The starting design is a 64-residue minibinder that lies across the strands and adjoining loops of its target, a DUF6314 family protein from Bacteroidota.

Starting design: MSLERKEDILYRIFSFLNIEVEYLYVTGNDDGSVTVHFPNNQTLVLTEKELDALVDAYEEYERR

Target: MDKRARNIFENLKGDWTLNRIIKDLNLNEINTASGVASFSQSSLDEIDSLYYVENGKLLLKKINKLINFTREYIYKIVDNQIDIILNDGVTKGNLFQTLIFENNEHELKGSEHICKLDRHNGKYYFIDKFNFYIEYTVNGPKTNLLIRTNYSKINNACL

Predicted structure:
Amino acid sequence: MDKRARNIFENLKGDWTLNRIIKDLNLNEINTASGVASFSQSSLDEIDSLYYVENGKLLLKKINKLINFTREYIYKIVDNQIDIILNDGVTKGNLFQTLIFENNEHELKGSEHICKLDRHNGKYYFIDKFNFYIEYTVNGPKTNLLIRTNYSKINNACL
Amino acid sequence: MSLERKEDILYRIFSFLNIEVEYLYVTGNDDGSVTVHFPNNQTLVLTEKELDALVDAYEEYERR
Repeated sequence: MDKRARNIFENLKGDWTLNRIIKDLNLNEINTASGVASFSQSSLDEIDSLYYVENGKLLLKKINKLINFTREYIYKIVDNQIDIILNDGVTKGNLFQTLIFENNEHELKGSEHICKLDRHNGKYYFIDKFNFYIEYTVNGPKTNLLIRTNYSKINNACL
Repeated sequence: MSLERKEDILYRIFSFLNIEVEYLYVTGNDDGSVTVHFPNNQTLVLTEKELDALVDAYEEYERR
């Protein structure tokens, strides 16, 4: 049984700080966000699902405005892949991406997600037990975004 | 500028708040501000000055 996805899944459990840099390549602008995220198991019997919740503040630099944000996903392990499912809003329950190993055991590529005319692509880099990051792009006729989110494990998570 | 045009611009600006911002819409307020409605029932009020600053940046880009 390939354990690569299971190992990532177990390391994800707990609480994380996040820092996000959003570069709008069309406007040549940079916005930043920070917050916290959690991956939790809803019950001891549900070993193949992790509920993801993030909460944070985005600084929209053009107008110097802090915007509260939240997002929810469900991560589901399926064989040696990880499905990410939307868990908030009107699209709740839809598949967002399937993560597939690429190159090595630390790197996963997300399947392309199409939203209107925009193409969403992500690459996931699991540096170690305490650090991972996502390089995410959104490309469309009027959209050209590069988004990097860095996650750092909060030290009290493994009790 | 029409509310529909403002929606389109704000959709592009706010697409980074969430990996998927598929269903945002904008309503106008009597004082010239607008309310942005996000898919997860979050809202954000932008003053007329704030909205103008965001819209002007986008319109400057389109002229390039």

The binder's first helix sets Phe14 against target Leu60 and Ile67, and the following loop reaches across the strands, with Phe16 and Leu17 on target Leu58. Binder Asn40 and third-strand residues Gln42 and Val45 form hydrogen bonds along the target stretch from Lys65 to Thr70. From the second helix, Glu50 makes a salt bridge with target Lys65, and Tyr61 meets target Asn26 and Leu27. Every structure and outcome here reflects how a prediction model sees the interface, and none comes from an experiment.

The first candidate makes the binder changes Leu17Gln and Ile19Glu. Predicted binding is far weaker. Leu17 had rested on target Leu58 and Ile67, and Ile19 on target Tyr136, but now the binder cannot be placed reliably. Making both hydrophobic residues polar at once may cost too much, and the starting design stays.

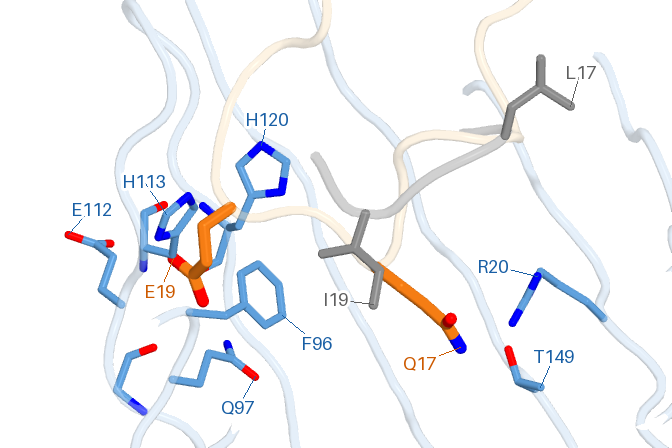
Leu17Gln and Ile19Glu laid onto the earlier pose near target Arg20, Phe96 and His120, with old side chains gray, new ones orange and target residues blue. In every panel, a dashed line is a polar contact in that particular model; only those that persist from model to model count as bonds in the text.

Next comes Ile19Glu with Glu22Ala, and computed binding holds about level. Position 19 trades target His120 and Tyr136 for His113 and Cys115, while position 22 moves from target Cys115 to Lys116. Gains at binder Glu20 may offset packing lost elsewhere. Neither change is kept.

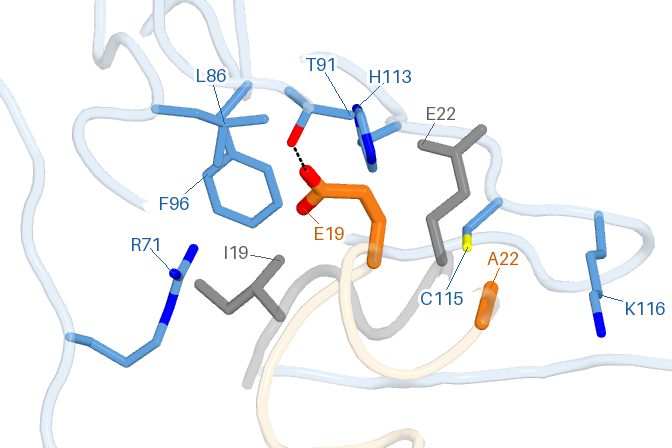
Ile19Glu and Glu22Ala near target His113, Cys115 and Lys116, with the old binder laid onto the new pose.

Pairing Glu22Ala with Ala53Ile is predicted to stabilize the complex. Ala22 again meets target Lys116, and Ile53 rests against target Lys62 and Ile63, which alanine hardly reached. The larger hydrophobic side chain plausibly fills a gap, although it is not tested alone. This becomes the best design so far, the base for further changes.

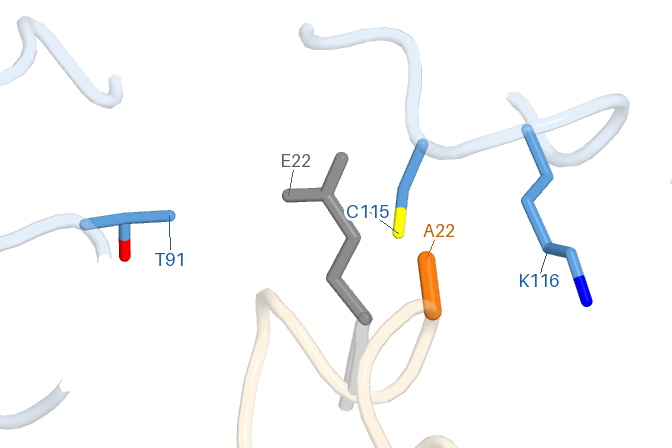
Glu22Ala beside target Thr91, Cys115 and Lys116.

With Leu17Gly and Ile19Phe, predicted affinity is essentially unchanged. In the best design so far, both positions engage target Arg71, Leu17 through its backbone. Their replacements only graze the target, which suggests that neither original side chain is essential here. The pair is set aside.

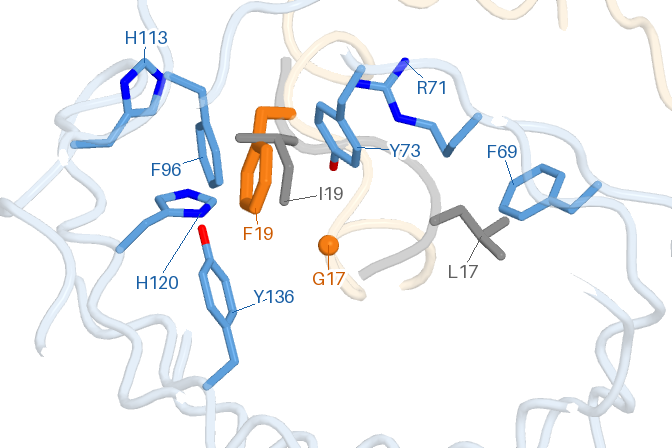
Leu17Gly and Ile19Phe among target Arg71, Tyr73, His120 and Tyr136.

Glu20Asp with Tyr61Asn leaves computed binding about where it was. Asp20 keeps target Thr91 but loses Leu86, and Asn61 keeps target Leu27 but loses the hydrogen bond to Asn26. The extra reach of the longer side chains seems to add little, and the best design so far stands.

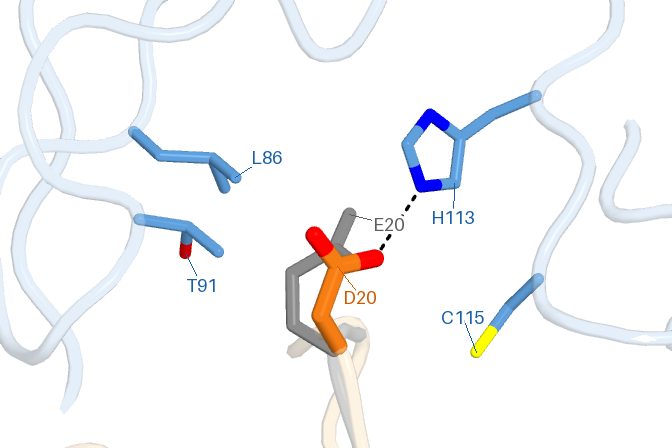
Glu20Asp near target Leu86 and Thr91.

The candidate carrying Ile19Leu and Val21Phe is comparable by the score. Leucine lies against target Arg71 as isoleucine did. Phe21 makes fuller contact with target Cys115, but binder Ala22 leaves target Lys116, perhaps an even trade. Neither change carries forward.

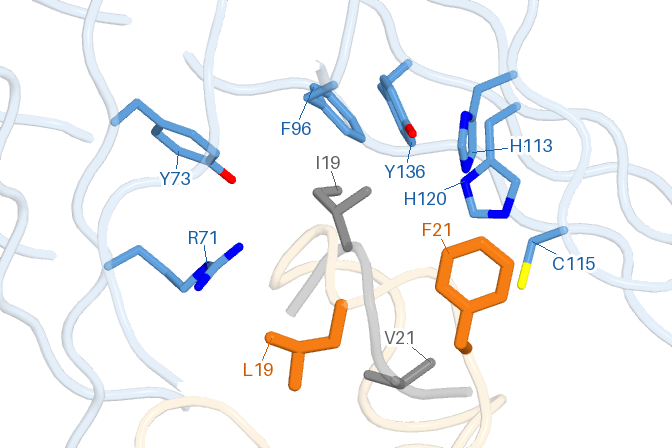
Ile19Leu and Val21Phe with target Arg71, Phe96 and Cys115.

When Glu20Met joins Ala57Arg, computed binding goes down. Arg57 gains a salt bridge to target Glu29 but sits near the like charge of target Lys62. The pose shifts, position 20 leaves target Leu86 and Thr91 for Arg20, Leu58 and Phe69, and binder Asn40 loses its hydrogen bond to target Thr70. The rearrangement seems to cost more than it gains.

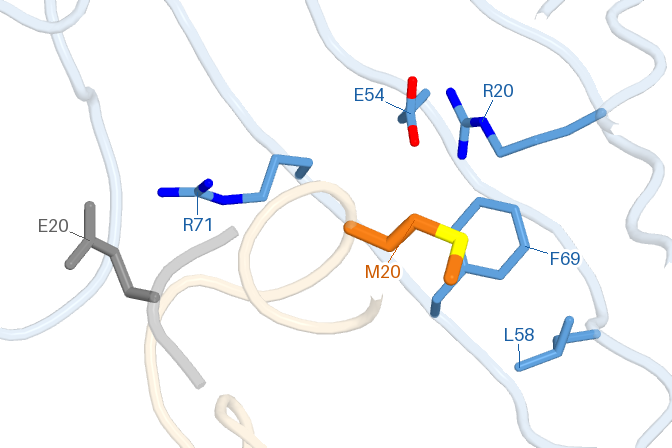
Glu20Met near target Arg20, Leu58 and Phe69, with the old binder laid onto the new pose.

Glu20Arg and Glu50Trp together give far lower predicted affinity. No trustworthy pose emerges, so the cause is uncertain. One change reverses a charge beside target Leu86 and Thr91. The other replaces the acidic partner of target Lys65 with a bulky ring that cannot form a salt bridge.

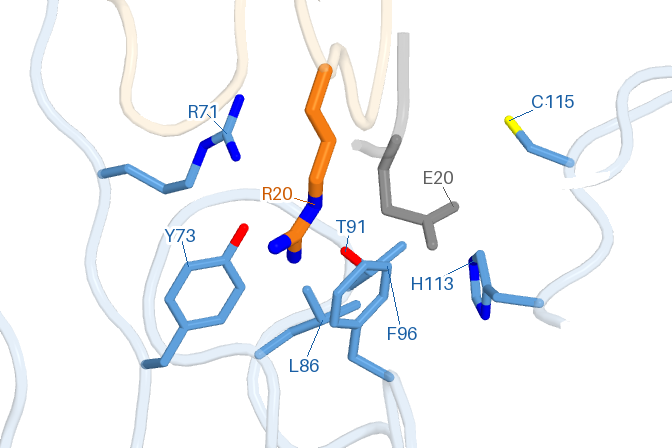
Glu20Arg laid onto the earlier pose, near target Arg71, Leu86 and Thr91.

The combination of Asn40Leu and Val45Tyr is inferior by the score. Tyr45 preserves the backbone hydrogen bond to target Lys65. Leucine, however, has no polar group to replace asparagine's bond to the backbone of target Thr70, and binder Gln42 loses its bond there too. That loosened polar patch is a likely cause.

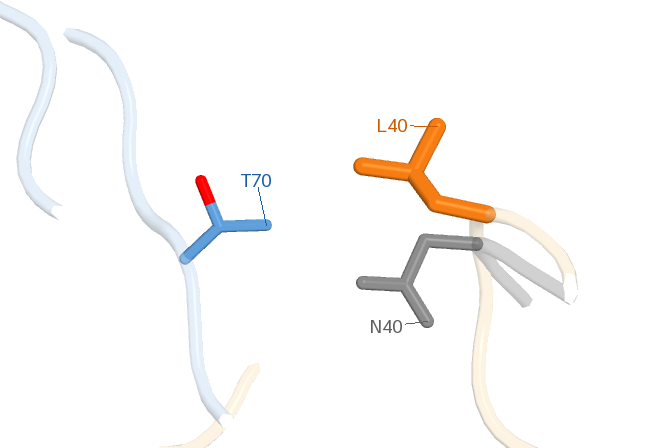
Asn40Leu beside target Thr70, with the old binder laid onto the new pose.

Asn40Pro with Ile53Phe is predicted to destabilize the complex severely, and no dependable placement remains. Proline cannot supply asparagine's hydrogen bond to target Thr70, and phenylalanine may be too bulky beside target Lys62 and Ile63. Either change could be responsible.

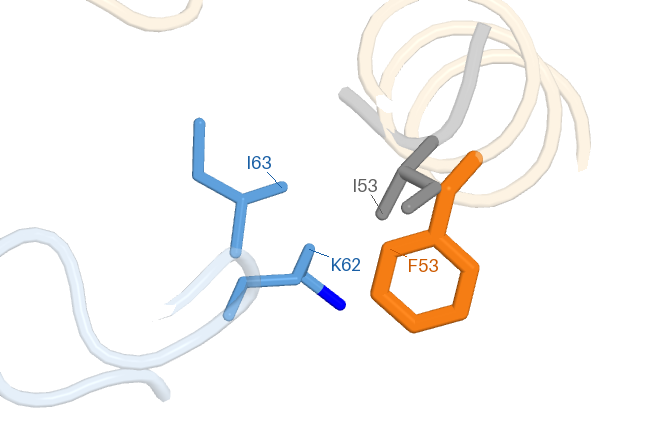
Ile53Phe beside target Lys62 and Ile63.

For Ser15Val with Leu46Trp, predicted binding is weaker. Val15 gains contact with target Val138 and Leu145, and Trp46 spreads beyond target Lys65 onto Leu60, Ile63 and Ile67. Yet binder Phe14 loses target Leu60 and Ile67, and binder Phe16 loses target Leu58. The large ring may be displacing packing that was already useful.

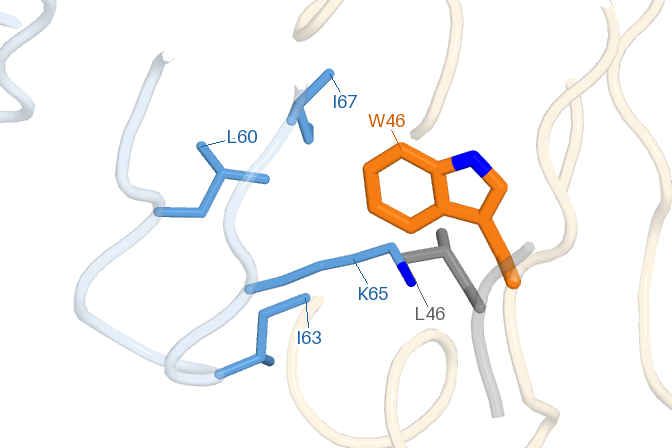
Leu46Trp among target Leu60, Ile63, Lys65 and Ile67.

Leu17Asp and Asn18Gln make no clear difference to predicted affinity. Position 17 exchanges its backbone bond to target Arg71 for a salt bridge with target Arg20, but repulsion from nearby target Glu54 may cancel the benefit. Position 18 stays marginal, and the pair is not adopted.

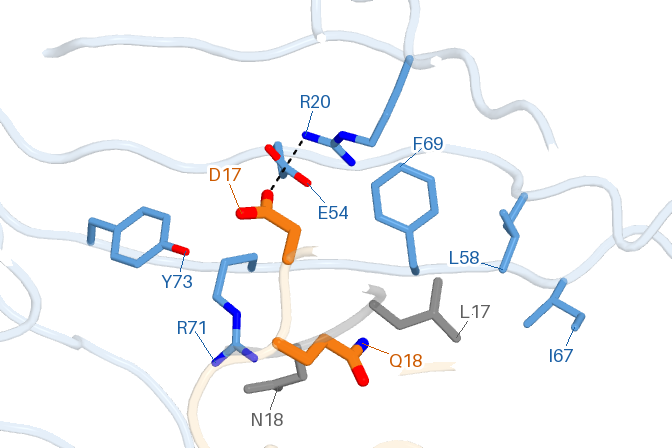
Leu17Asp and Asn18Gln near target Arg20, Glu54 and Arg71.

Ser15Val is now combined with Ile19Glu, and computed binding goes up. Val15 settles on target Val138, which serine only brushed. Where Ile19 simply leaned on target Arg71, Glu19 forms a salt bridge with it and also contacts target Leu86, Phe96, His113 and Cys115. Elsewhere, binder Tyr58 gains a hydrogen bond to target Asp24. Each change has appeared before without a gain, so context seems to matter. Both enter the best design so far.

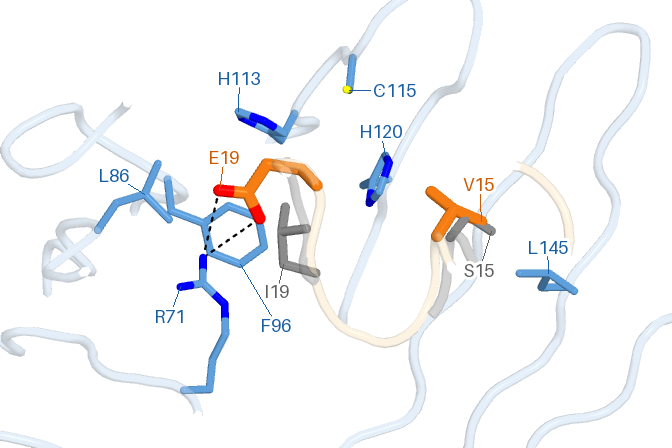
Ser15Val and Ile19Glu with target Arg71, Phe96, His113 and Leu145.

After Gln42Asn and Leu46Gln, predicted affinity is much lower. The binder has no reliable pose to inspect. The shorter Asn42 may miss glutamine's hydrogen bond to the backbone of target Asn68, while polar Gln46 may suit the hydrocarbon stem of target Lys65 less well than leucine.

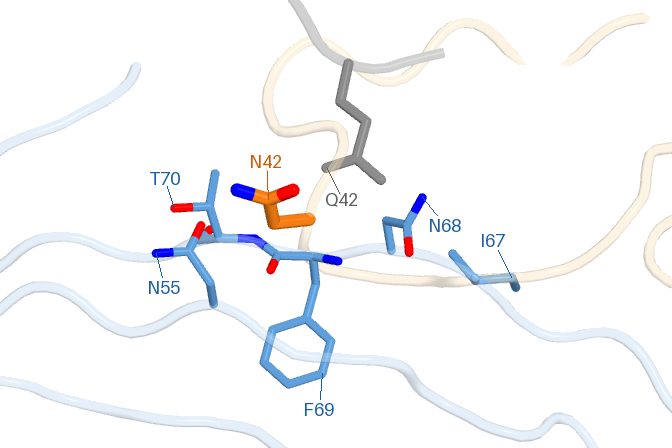
Gln42Asn laid onto the earlier pose, near target Asn68, Phe69 and Thr70.

A candidate with Glu19Asp and Val45Thr is far inferior by the score, and its position on the target is unresolved. Aspartate keeps the charge but is one carbon shorter, perhaps too short both to pair with target Arg71 and to pack nearby. An effect of Thr45 on the strand that bonds to target Lys65 cannot be excluded.

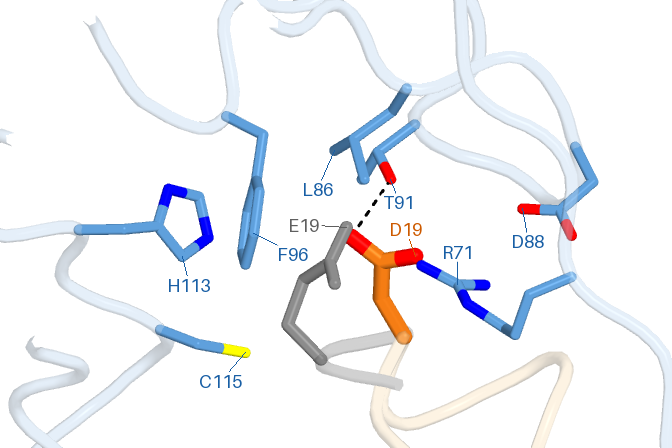
Glu19Asp among target Arg71, Leu86, Phe96 and His113.

Leu17Ile plus Ile53Pro sends computed binding sharply down. The old residues touched target Phe69 and the target's Lys62 and Ile63 respectively, and no credible pose survives. Since position 17 has tolerated glycine and aspartate, the likelier cause is proline, which lacks the backbone hydrogen needed within a helix.

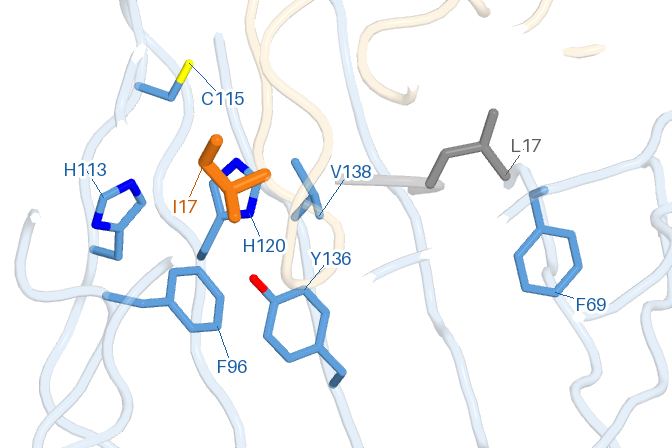
Leu17Ile laid onto the earlier pose, with target Phe69, Phe96 and Tyr136.

Four changes arrive together in Asn18Pro, Glu20Gln, Gln42Asp and Leu44Ala. Predicted binding is stronger. Asn18 had only rested on target Arg71, whereas Pro18 bonds to it through the backbone and touches target Phe96, possibly also stiffening the loop. Position 20 leaves the target loop around Thr91 for Arg71. Asp42 swaps a hydrogen bond to target Asn68 for bonds to the backbone and side chain of target Thr70, and Ala44 still reaches target Ile67. The credit cannot be divided, and all four are carried forward.

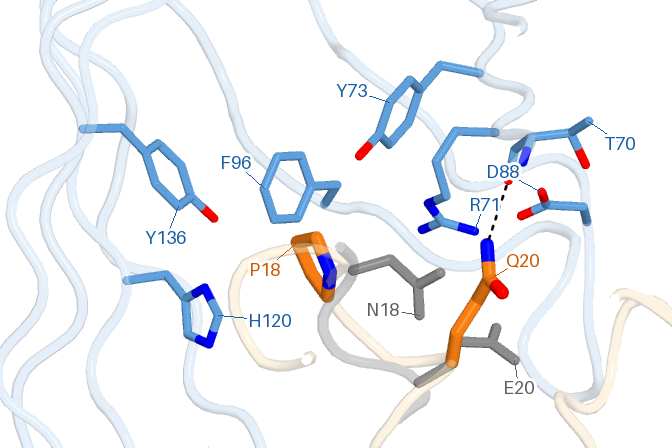
Asn18Pro and Glu20Gln near target Arg71, Asp88 and Phe96.

With Val21Ala and Val45Ala, predicted affinity is higher. Position 21 has no consistent target contact before or after, and position 45 keeps its backbone bond to target Lys65, so their own contacts do not explain the gain. The effect may be indirect, as binder Glu19 gains packing on target Cys115 and binder Asp42 on target Thr70. Both changes are kept.

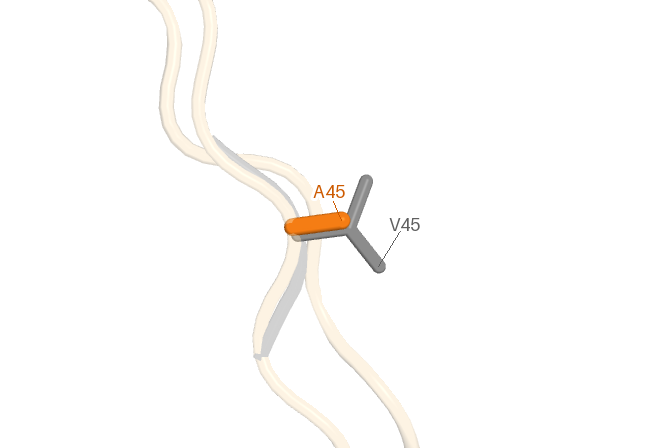
Val45Ala, with no target residue close enough to be drawn.

That candidate is the best overall, with a confidently modelled interface and far stronger predicted binding than the start. It carries Ser15Val, Asn18Pro, Ile19Glu, Glu20Gln, Val21Ala, Glu22Ala, Gln42Asp, Leu44Ala, Val45Ala and Ala53Ile.

Final design: MSLERKEDILYRIFVFLPEQAAYLYVTGNDDGSVTVHFPNNDTAALTEKELDILVDAYEEYERR

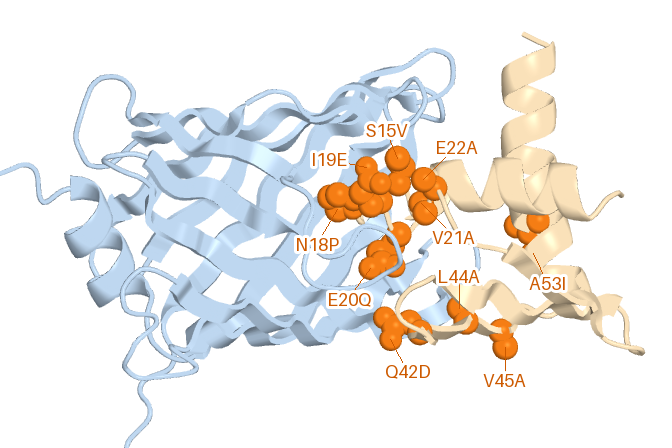
The whole final complex, with the target pale blue, the binder pale orange and side chains that differ from the start as orange spheres.

The predictions favor hydrophobic cover for this target's strands: binder Phe14 and Phe16 around target Leu58, and Val15 on target Val138 and Leu145. Further along the binder loop, they favor Pro18 and Gln20 beside target Arg71, a glutamate at 19 reaching target His113, and small residues at 21 and 22. Target Thr70 is best served by hydrogen-bonding side chains, Asn40 and Asp42, while alanine suffices at binder positions 44 and 45. On the second helix, the favored pattern is an acid at 50 facing target Lys65 and an aliphatic side chain at 53 against target Lys62 and Ile63.

Because the changes always come in groups, these preferences are inferences. With that caution, the predictions argue against proline within the second helix, nonpolar replacements for Asn40, shortening Glu19, and bulky rings at binder positions 46 or 50, where they risk displacing existing packing or removing a salt bridge.